# Design review: a minibinder against a Zunongwangia SV2A/B/C luminal domain-containing protein

The target was the SV2A/B/C luminal domain-containing protein from Zunongwangia.

Target sequence (possibly a single domain): MITGYYHEEEEFINIDFQETVFNKVEYEYCTFKNCNFNTVNLSAVSFLECEFLNCDFSNAILTNTQFNQVKFESCKLIGLQFDACNDFLLSFQFFQSTLDFSSFYKLKLKNTFFESCSLKEVDFSDSDFTASVFSNCDLQGAIFQNTVLQKCDFKSATNFNIHPTENQISKAIFASDNLNGLLQSFNIKIE

Starting binder: MTEKDRQYLEHTEQFGRNSEQALDGFLASLRAGVPFGDALEMFRANMRVALFIYEAKIRRVDAQ

Here is the predicted structure of the unmutated complex.
């Protein structure tokens, strides 16, 4: 029984929140394992330092949802509109997760960590990811338009198409074998 | 100053910075022409988050 207005240091395991009503309160230091958030309305819910492991957020409604220091590991975040979140103190870490077709449009997410993520066709337009890391990430079709990527680490990223004059990439790190991702708009052949 | 006292001060100072950021966002919304009622409601929501974070940090210090 929940007697307070928040959850603290609780584990939620193998719960289908399509079937079990999700309590729209604050969650602090909670862990969600193997939970189904598909189509769940998370509007105005707050997550502080929560971890999600093997969860499905496809089609979740994130209108004014608050995330502070949240970790996603092995999650399905496909087509998720992060730009609908409350952007106040917004922060994430992503590990081994699929974010394909998601949007970070206009968000400020400096120092964000992506490890072994699929980021295909993600919209990064007008966003600020200064000093973020894209480790072992697949960026095929990801959109970088007017994006701040200063000091970003792309050393192990693949399949990106970042036009150097349309984005801020000063001090960003690339590997010698992925520099072609900066030259795609010139339609040249590199052999 | 005890270690707990130092932690209380640190989190209180962070609450101050977070509150200032919420106010700055409110003012920016007003300058951008967002209707006052809508801007105020967002400010209230952001202050609620700042307070929530602060209280959570304080509870963790208390439990030490």
């Amino acid at each position: 029984m929940i007697t307070g207005y928040y959850h603290e240091e609780e584990e939620f395991i193998n719960i289908d929140f399509q079937e079990t009503v999700f309590n729209k309160v604050e969650y602090e230091y909670c862990t969600f394992k193997n939970c189904n958030f598909n189509t769940v309305n998370l509007s105005a819910v707050s997550f502080l330092e929560c971890e999600f492991l093997n969860c499905d957020f496809s089609n979740a409604i994130l209108t004014n949802t608050q995330f502070n220091q949240v970790k996603f590991e092995s999650c399905k975040l496909i087509g998720l509109q992060f730009d609908a979140c409350n952007d106040f103190l917004l922060s994430f870490q992503f590990f081994q997760s699929t974010l394909d077709f998601s949007s970070f449009y206009k968000l400020k997410l400096k120092n964000t960590f992506f490890e072994s993520c699929s980021l295909k066709e993600v919209d990064f337009s007008d966003s600020d990811f200064t000093a973020s890391v894209f480790s072992n990430c697949d960026l095929q079709g990801a959109i970088f338009q007017n994006t701040v990527l200063q000091k970003c680490d792309f050393k192990s990223a693949t399949n990106f198409n970042i036009h150097p004059t349309e984005n801020q990439i000063s001090k960003a790190i690339f590997a010698s074998d992925n520099l072609n991702g900066l030259l795609q708009s010139f339609n040249i052949k590199i052999e | 100053m005890t270690e707990k006292d130092r932690q209380y001060l640190e989190h209180t100072e962070q609450f101050g910075r977070n509150s200032e950021q919420a106010l700055d966002g409110f003012l920016a919304s007003l300058r951008a022409g967002v209707p006052f009622g809508d801007a105020l409601e967002m400010f209230r929501a952001n202050m609620r988050v700042a307070l929530f974070i602060y209280e959570a940090k304080i509870r963790r210090v208390d439990a030490q």

All structures and effects on binding were computational predictions, not measurements.

## Round 1: G25R and A56S

Binder G25, in helix 1, had no stable contact, while A56, in helix 2, rested against target E28. With G25R and A56S, predicted affinity rose, and this design became the parent.

R25 formed a salt bridge with target D87 and lay against target F88, and S56 hydrogen-bonded to target Y29 and E49. The binder also shifted, bringing M42 to target N64, R48 to target E26, and the A45 backbone into a hydrogen bond with target Q66. Either mutation, or the shift, could explain the gain.

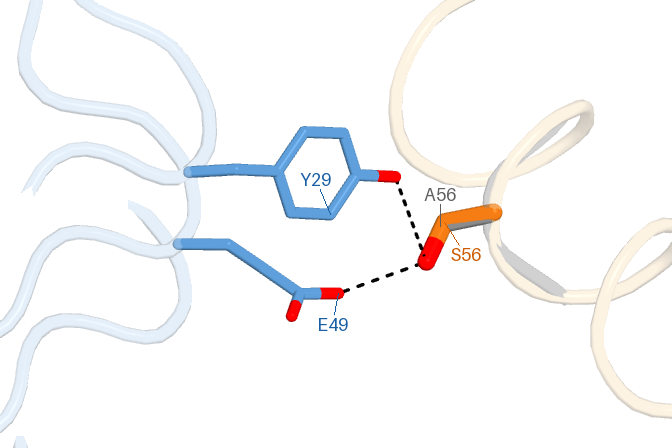
A56S with target Y29 and E49, the old binder overlaid on the new pose (old side chain gray, new orange, target residues blue). Throughout, dashed lines are the polar contacts of just the one model drawn; some don't hold up in repeat predictions, and the text doesn't count them.

## Round 2: Q21E, M42I and K57N

In the parent, Q21 touched target F88, M42 touched target N64, and K57 had no lasting partner. The combination of Q21E, M42I and K57N ranked better and was carried forward. All three positions behaved as before, so the contacts did not explain the improvement.

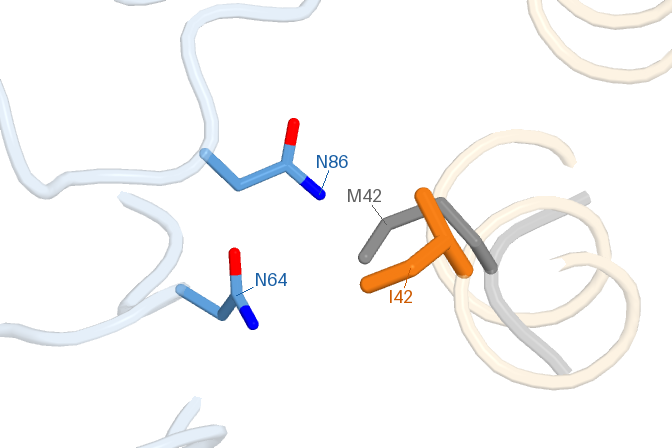
M42I beside target N64 and N86.

## Round 3: R25G and A45E

R25G replaced the arginine that engaged target D87 and F88, and A45E changed the helix 2 residue whose backbone bonded to target Q66. Predicted affinity fell sharply, and the parent was kept.

G25 made no lasting contact, E45 only grazed target Q66, and binder I42 and V49 lost target N64 and L89, respectively. Losing both the salt bridge and the backbone bond was probably costly.

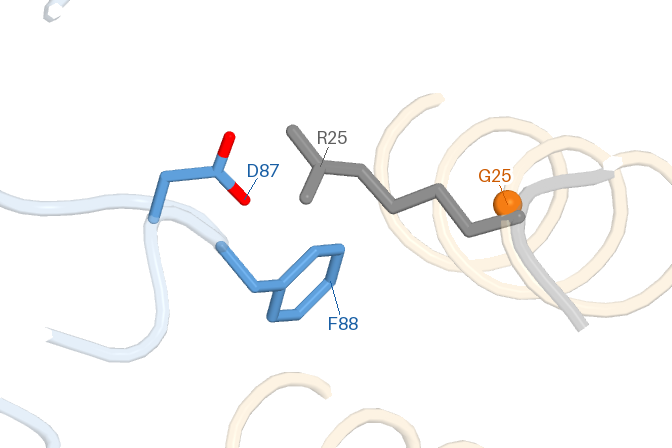
R25G with target D87 and F88.

## Round 4: V49F and F52M

On helix 2, V49 contacted target N68, F88 and L89, and F52 contacted target E28, Y29, L48 and E49. Together, V49F and F52M were predicted to be beneficial, giving a new parent.

F49 lay across target strand residues S46, Q66, F67 and N68, and M52 across target E26, E28 and L48. Binder I53 gained target L48, while S56 and R59 traded target Y29 for E28. The ring at 49 plausibly covered the strands better than valine, with flexible methionine fitting alongside, though neither mutation was tested alone.

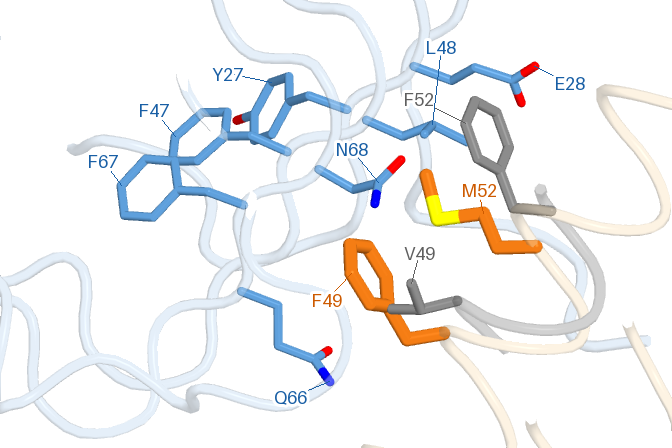
V49F and F52M with target residues including E28, L48, Q66, F67 and N68.

## Round 5: N18I and A45L

Binder N18 touched target L89 from helix 1, and the A45 backbone bonded to target Q66. N18I with A45L was predicted to be neutral and was not adopted.

Both interactions survived, although I53 lost target L89. The added hydrophobic bulk found no new partner, which may explain why it brought no benefit.

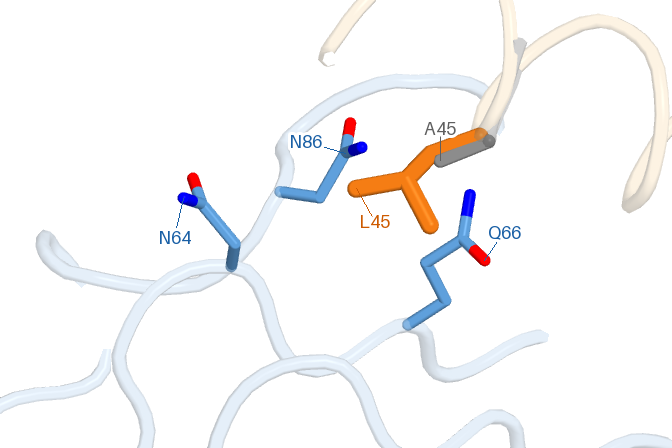
A45L near target N64, Q66 and N86.

## Round 6: R25I and N46I

Binder R25 paired with target D87, N46 hydrogen-bonded to target N86, and both flanked target F88. The design carrying R25I and N46I ranked worse, so the parent stayed.

Both isoleucines still touched target F88, but neither side chain could form the polar bonds. This loop appeared to reward polar partners as well as hydrophobic cover.

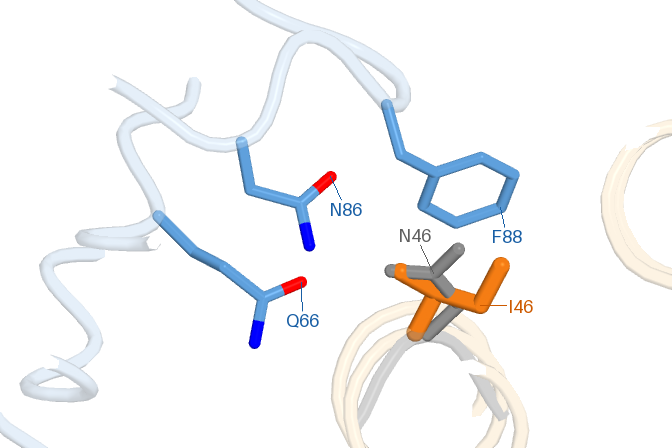
N46I with target Q66, N86 and F88.

## Round 7: I42K and I53G

Binder I42 only brushed target N64, whereas I53 sat against target L48, N68 and L89. After I42K and I53G, predicted affinity was about the same, and the parent was retained.

K42 skimmed target N64 and N86, and G53 scarcely reached target L48. Binder F49 picked up target F47 and L89, and R60 reached target Y29, perhaps offsetting the missing side chain.

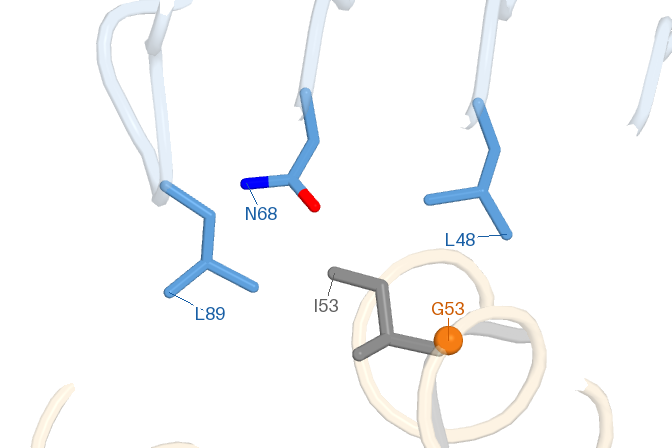
I53G with target L48, N68 and L89.

## Round 8: E21F and R25L

E21F and R25L altered helix 1 where both residues met target F88 and R25 paired with target D87. Predicted affinity was lower, and the mutations were dropped.

F21 remained against target F88, but L25 hardly reached it and had no charge to offer target D87. As in round 6, the broken salt bridge was a likely cause, though E21F may have contributed.

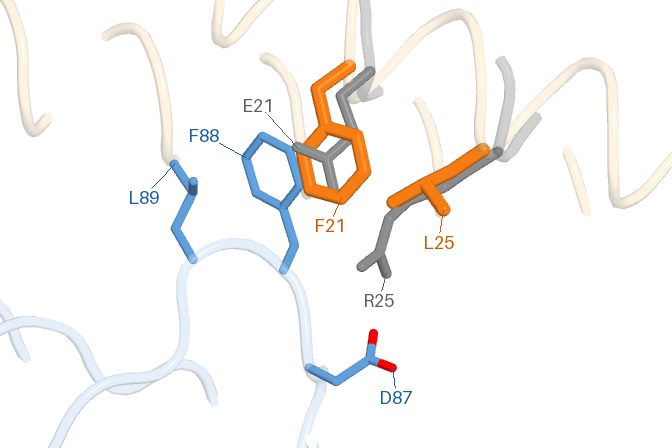
E21F and R25L with target D87, F88 and L89.

## Round 9: N46Y, R48T and R60Y

Binder N46 engaged target N86 and F88, while R48 and R60 formed salt bridges with target E26 and E49, respectively. N46Y, R48T and R60Y together were predicted to be strongly deleterious and were discarded.

Y46 kept only target F88, T48 disengaged, and Y60 merely grazed target Y29. Binder A45 also lost its bond to target Q66, and F49 slipped off target S46 and F67. The fall probably reflected these combined losses along helix 2.

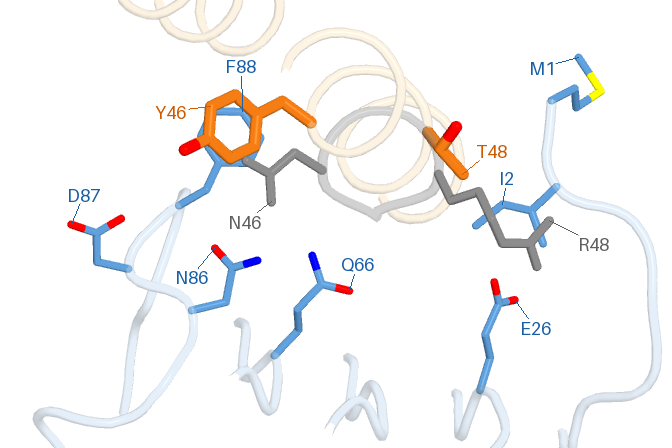
N46Y and R48T with target residues including E26, Q66, N86 and F88.

## Round 10: A45E, R48Y and F49M

In the parent, A45 bonded to target Q66, R48 paired with target E26, and F49 covered target S46 and Q66 through N68. With A45E, R48Y and F49M, the design ranked far worse and was set aside.

E45 lost the backbone bond, Y48 replaced the salt bridge with a hydrogen bond, and M49 held only target Q66. A45E had also accompanied the steep fall in round 3, suggesting, without isolating it, that glutamate was a poor fit there.

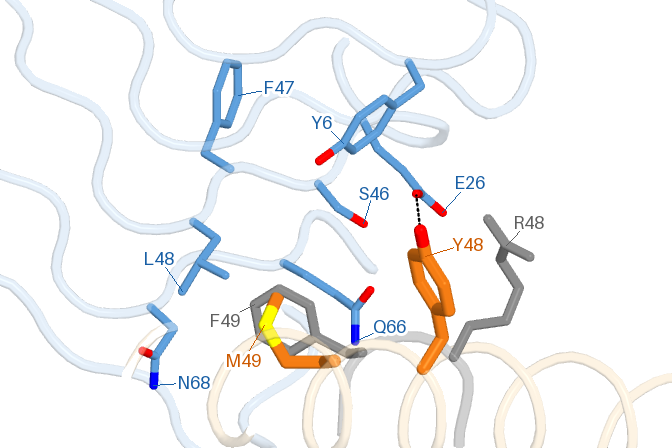
F49M and R48Y with target residues including E26, S46, Q66 and N68.

## Round 11: I42K and F49Q

I42K changed a marginal contact with target N64, and F49Q replaced the ring lying on the target strands. The pair was expected to reduce affinity, and the parent stood.

Q49 hydrogen-bonded to target S46 and touched Q66, but left target F67 and N68; M52 also lost target E28. Since I42K had been part of a neutral pair, the missing ring was the likelier cause.

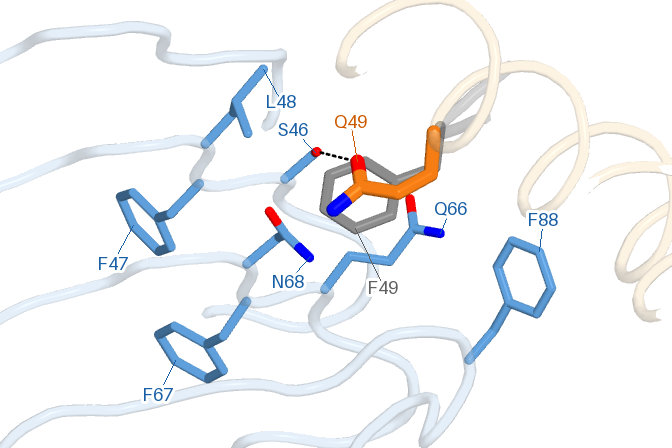
F49Q with target residues including S46, Q66, F67 and N68.

## Round 12: F49Q, S56A and A63S

Binder F49 covered the strands around target Q66, S56 hydrogen-bonded to target E28 and E49, and A63 had no stable contact. Predicted affinity fell with F49Q, S56A and A63S, and none was kept.

Q49 now hydrogen-bonded to target Q66, A56 lacked the hydroxyl for serine's bonds, and S63 stayed unengaged. Again, a hydrogen bond at 49 seemed a poor substitute for broad packing, although S56A could share the blame.

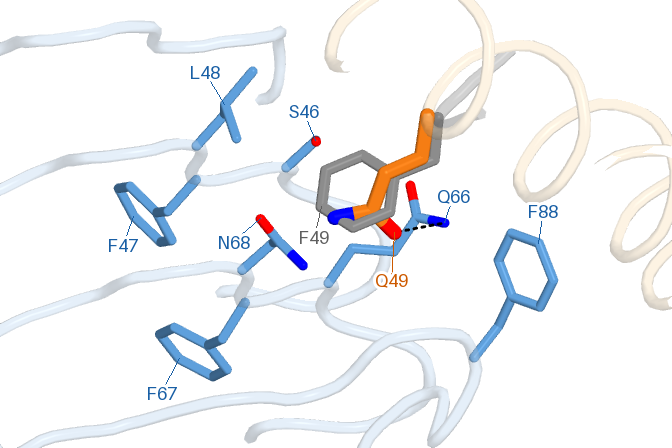
F49Q amid target S46, F47, L48, Q66, F67, N68 and F88.

## Round 13: I42R and M52R

Binder I42 lightly touched target N64, and M52 lay over target E26, E28 and L48. I42R with M52R ranked about level with the parent, which remained in place.

R42 hydrogen-bonded to target N64 and touched target N86. R52 formed a salt bridge with target E26 and hydrogen bonds to target S46 and the Y27 backbone. The cost of stripping water from these charged groups may have cancelled the benefit of the new bonds.

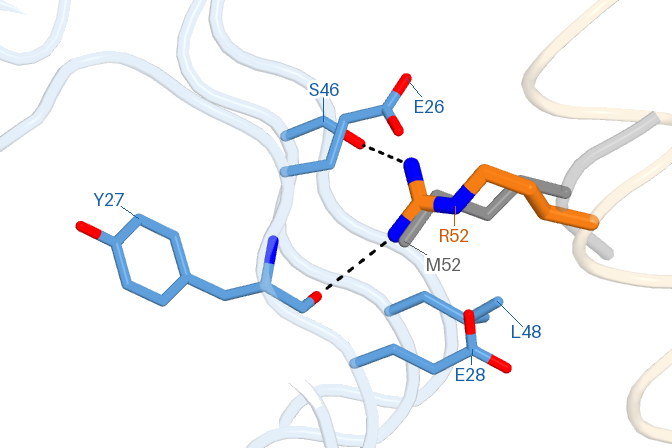
M52R with target E26, Y27, E28, S46 and L48.

## Round 14: R44E and Y54F

Neither R44 nor Y54, both on helix 2, consistently touched the target. R44E and Y54F left predicted affinity essentially unchanged and were not carried forward. Binder R60 gained target Y29, but the new residues stayed outside the interface, presumably why even a charge reversal was tolerated.

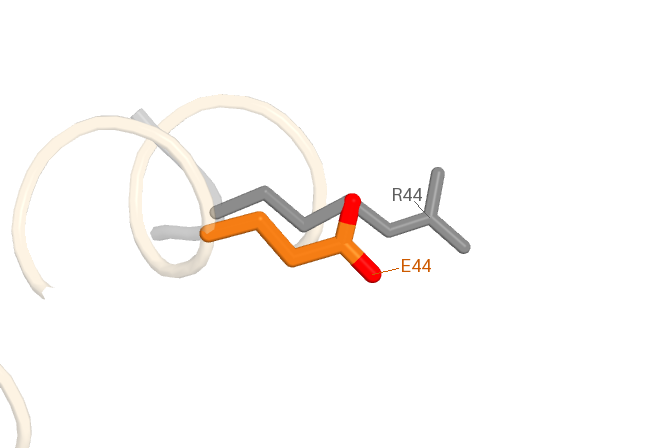
R44E, with no target residue near enough to draw.

## Round 15: M52N and R59P

Binder M52 rested on target E26, E28 and L48, and R59 formed salt bridges with target E8 and E28. M52N with R59P was predicted to be deleterious, leaving the parent unchanged.

N52 made only a hydrogen bond to target E26, P59 had no partner, and S56 lost its bond to target E28. Reduced packing, lost charge pairing and proline's tendency to disrupt helices could each have contributed.

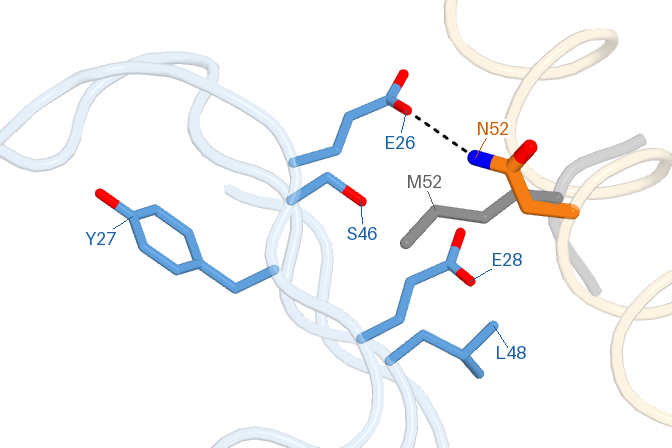
M52N with target E26, Y27, E28, S46 and L48.

## Round 16: A32E, F49L and Y54F

Binder A32 and Y54 had no regular partners, while F49 spanned target S46 and Q66 through N68. A32E, F49L and Y54F were jointly predicted to be neutral, and the parent was kept.

L49 held target Q66 and N68, and N46 gained a hydrogen bond to target Q66. Unlike methionine or glutamine, leucine reached both residues, which may have preserved enough packing.

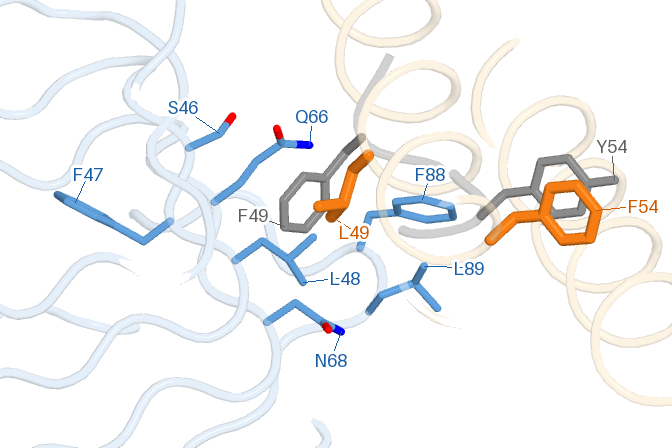
F49L and Y54F with target residues including S46, L48, Q66 and N68.

## Round 17: N18M and E21F

On helix 1, N18 touched target L89 and E21 touched target F88. With N18M and E21F, predicted affinity was lower, and the pair was rejected.

Both contacts persisted, and F21 also reached target L89, which I53 lost. These changes did not clearly explain the fall, though E21F had also appeared in the lower-ranked design of round 8.

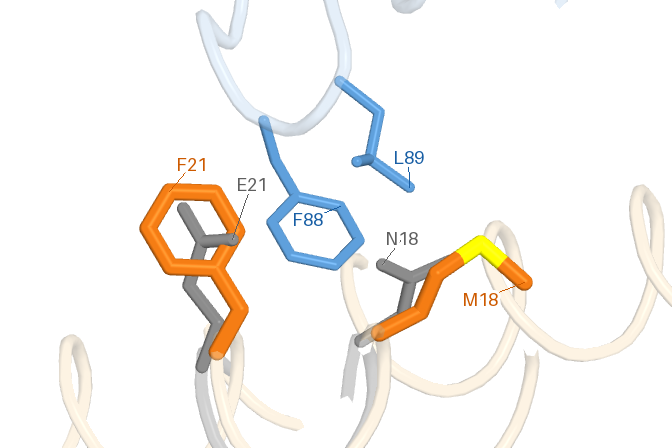
E21F and N18M with target F88 and L89.

## The resulting design

The round 4 design was the best overall, carrying Q21E, G25R, M42I, V49F, F52M, A56S and K57N. It ranked far better than the start, and its interface was predicted with confidence.

Final binder: MTEKDRQYLEHTEQFGRNSEEALDRFLASLRAGVPFGDALEIFRANMRFALMIYESNIRRVDAQ

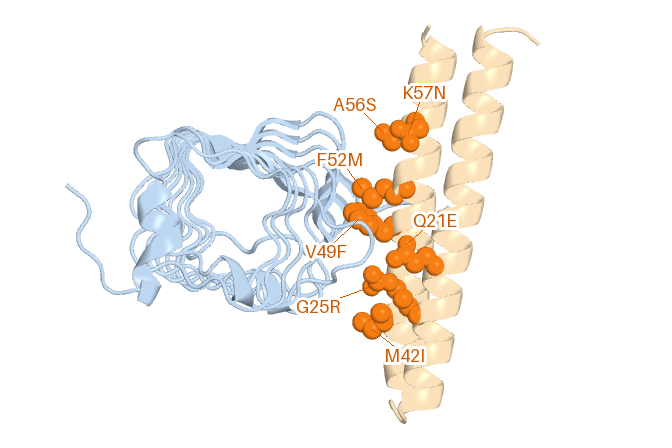
The final complex, with the target pale blue, the binder pale orange and side chains that differ from the start as orange spheres.

## What the predictions favored

At the target's N86–L89 loop, the predictions favored packing backed by polar bonds. Binder E21, A22, R25, N46 and A50 surrounded target F88, with arginine at 25 pairing with target D87 and asparagine at 46 bonding to target N86.

On the target strands, they favored phenylalanine or leucine at binder position 49 and a long side chain, methionine or arginine, at 52. Alanine or leucine at 45 preserved the backbone bond to target Q66, which was lost in each of the steepest falls. Binder R48, S56, R59 and R60 supplied positive charges and hydrogen-bond donors for target E8, E26, E28 and E49. Binder positions 32, 42, 44, 53 and 54 tolerated the changes tried.

Because mutations always came in groups, the cautions remained inferences. The predictions argued against glutamate at 45, glutamine at 49, phenylalanine at 21, asparagine at 52 combined with proline at 59, and trading the binder's salt-bridging arginines for uncharged residues.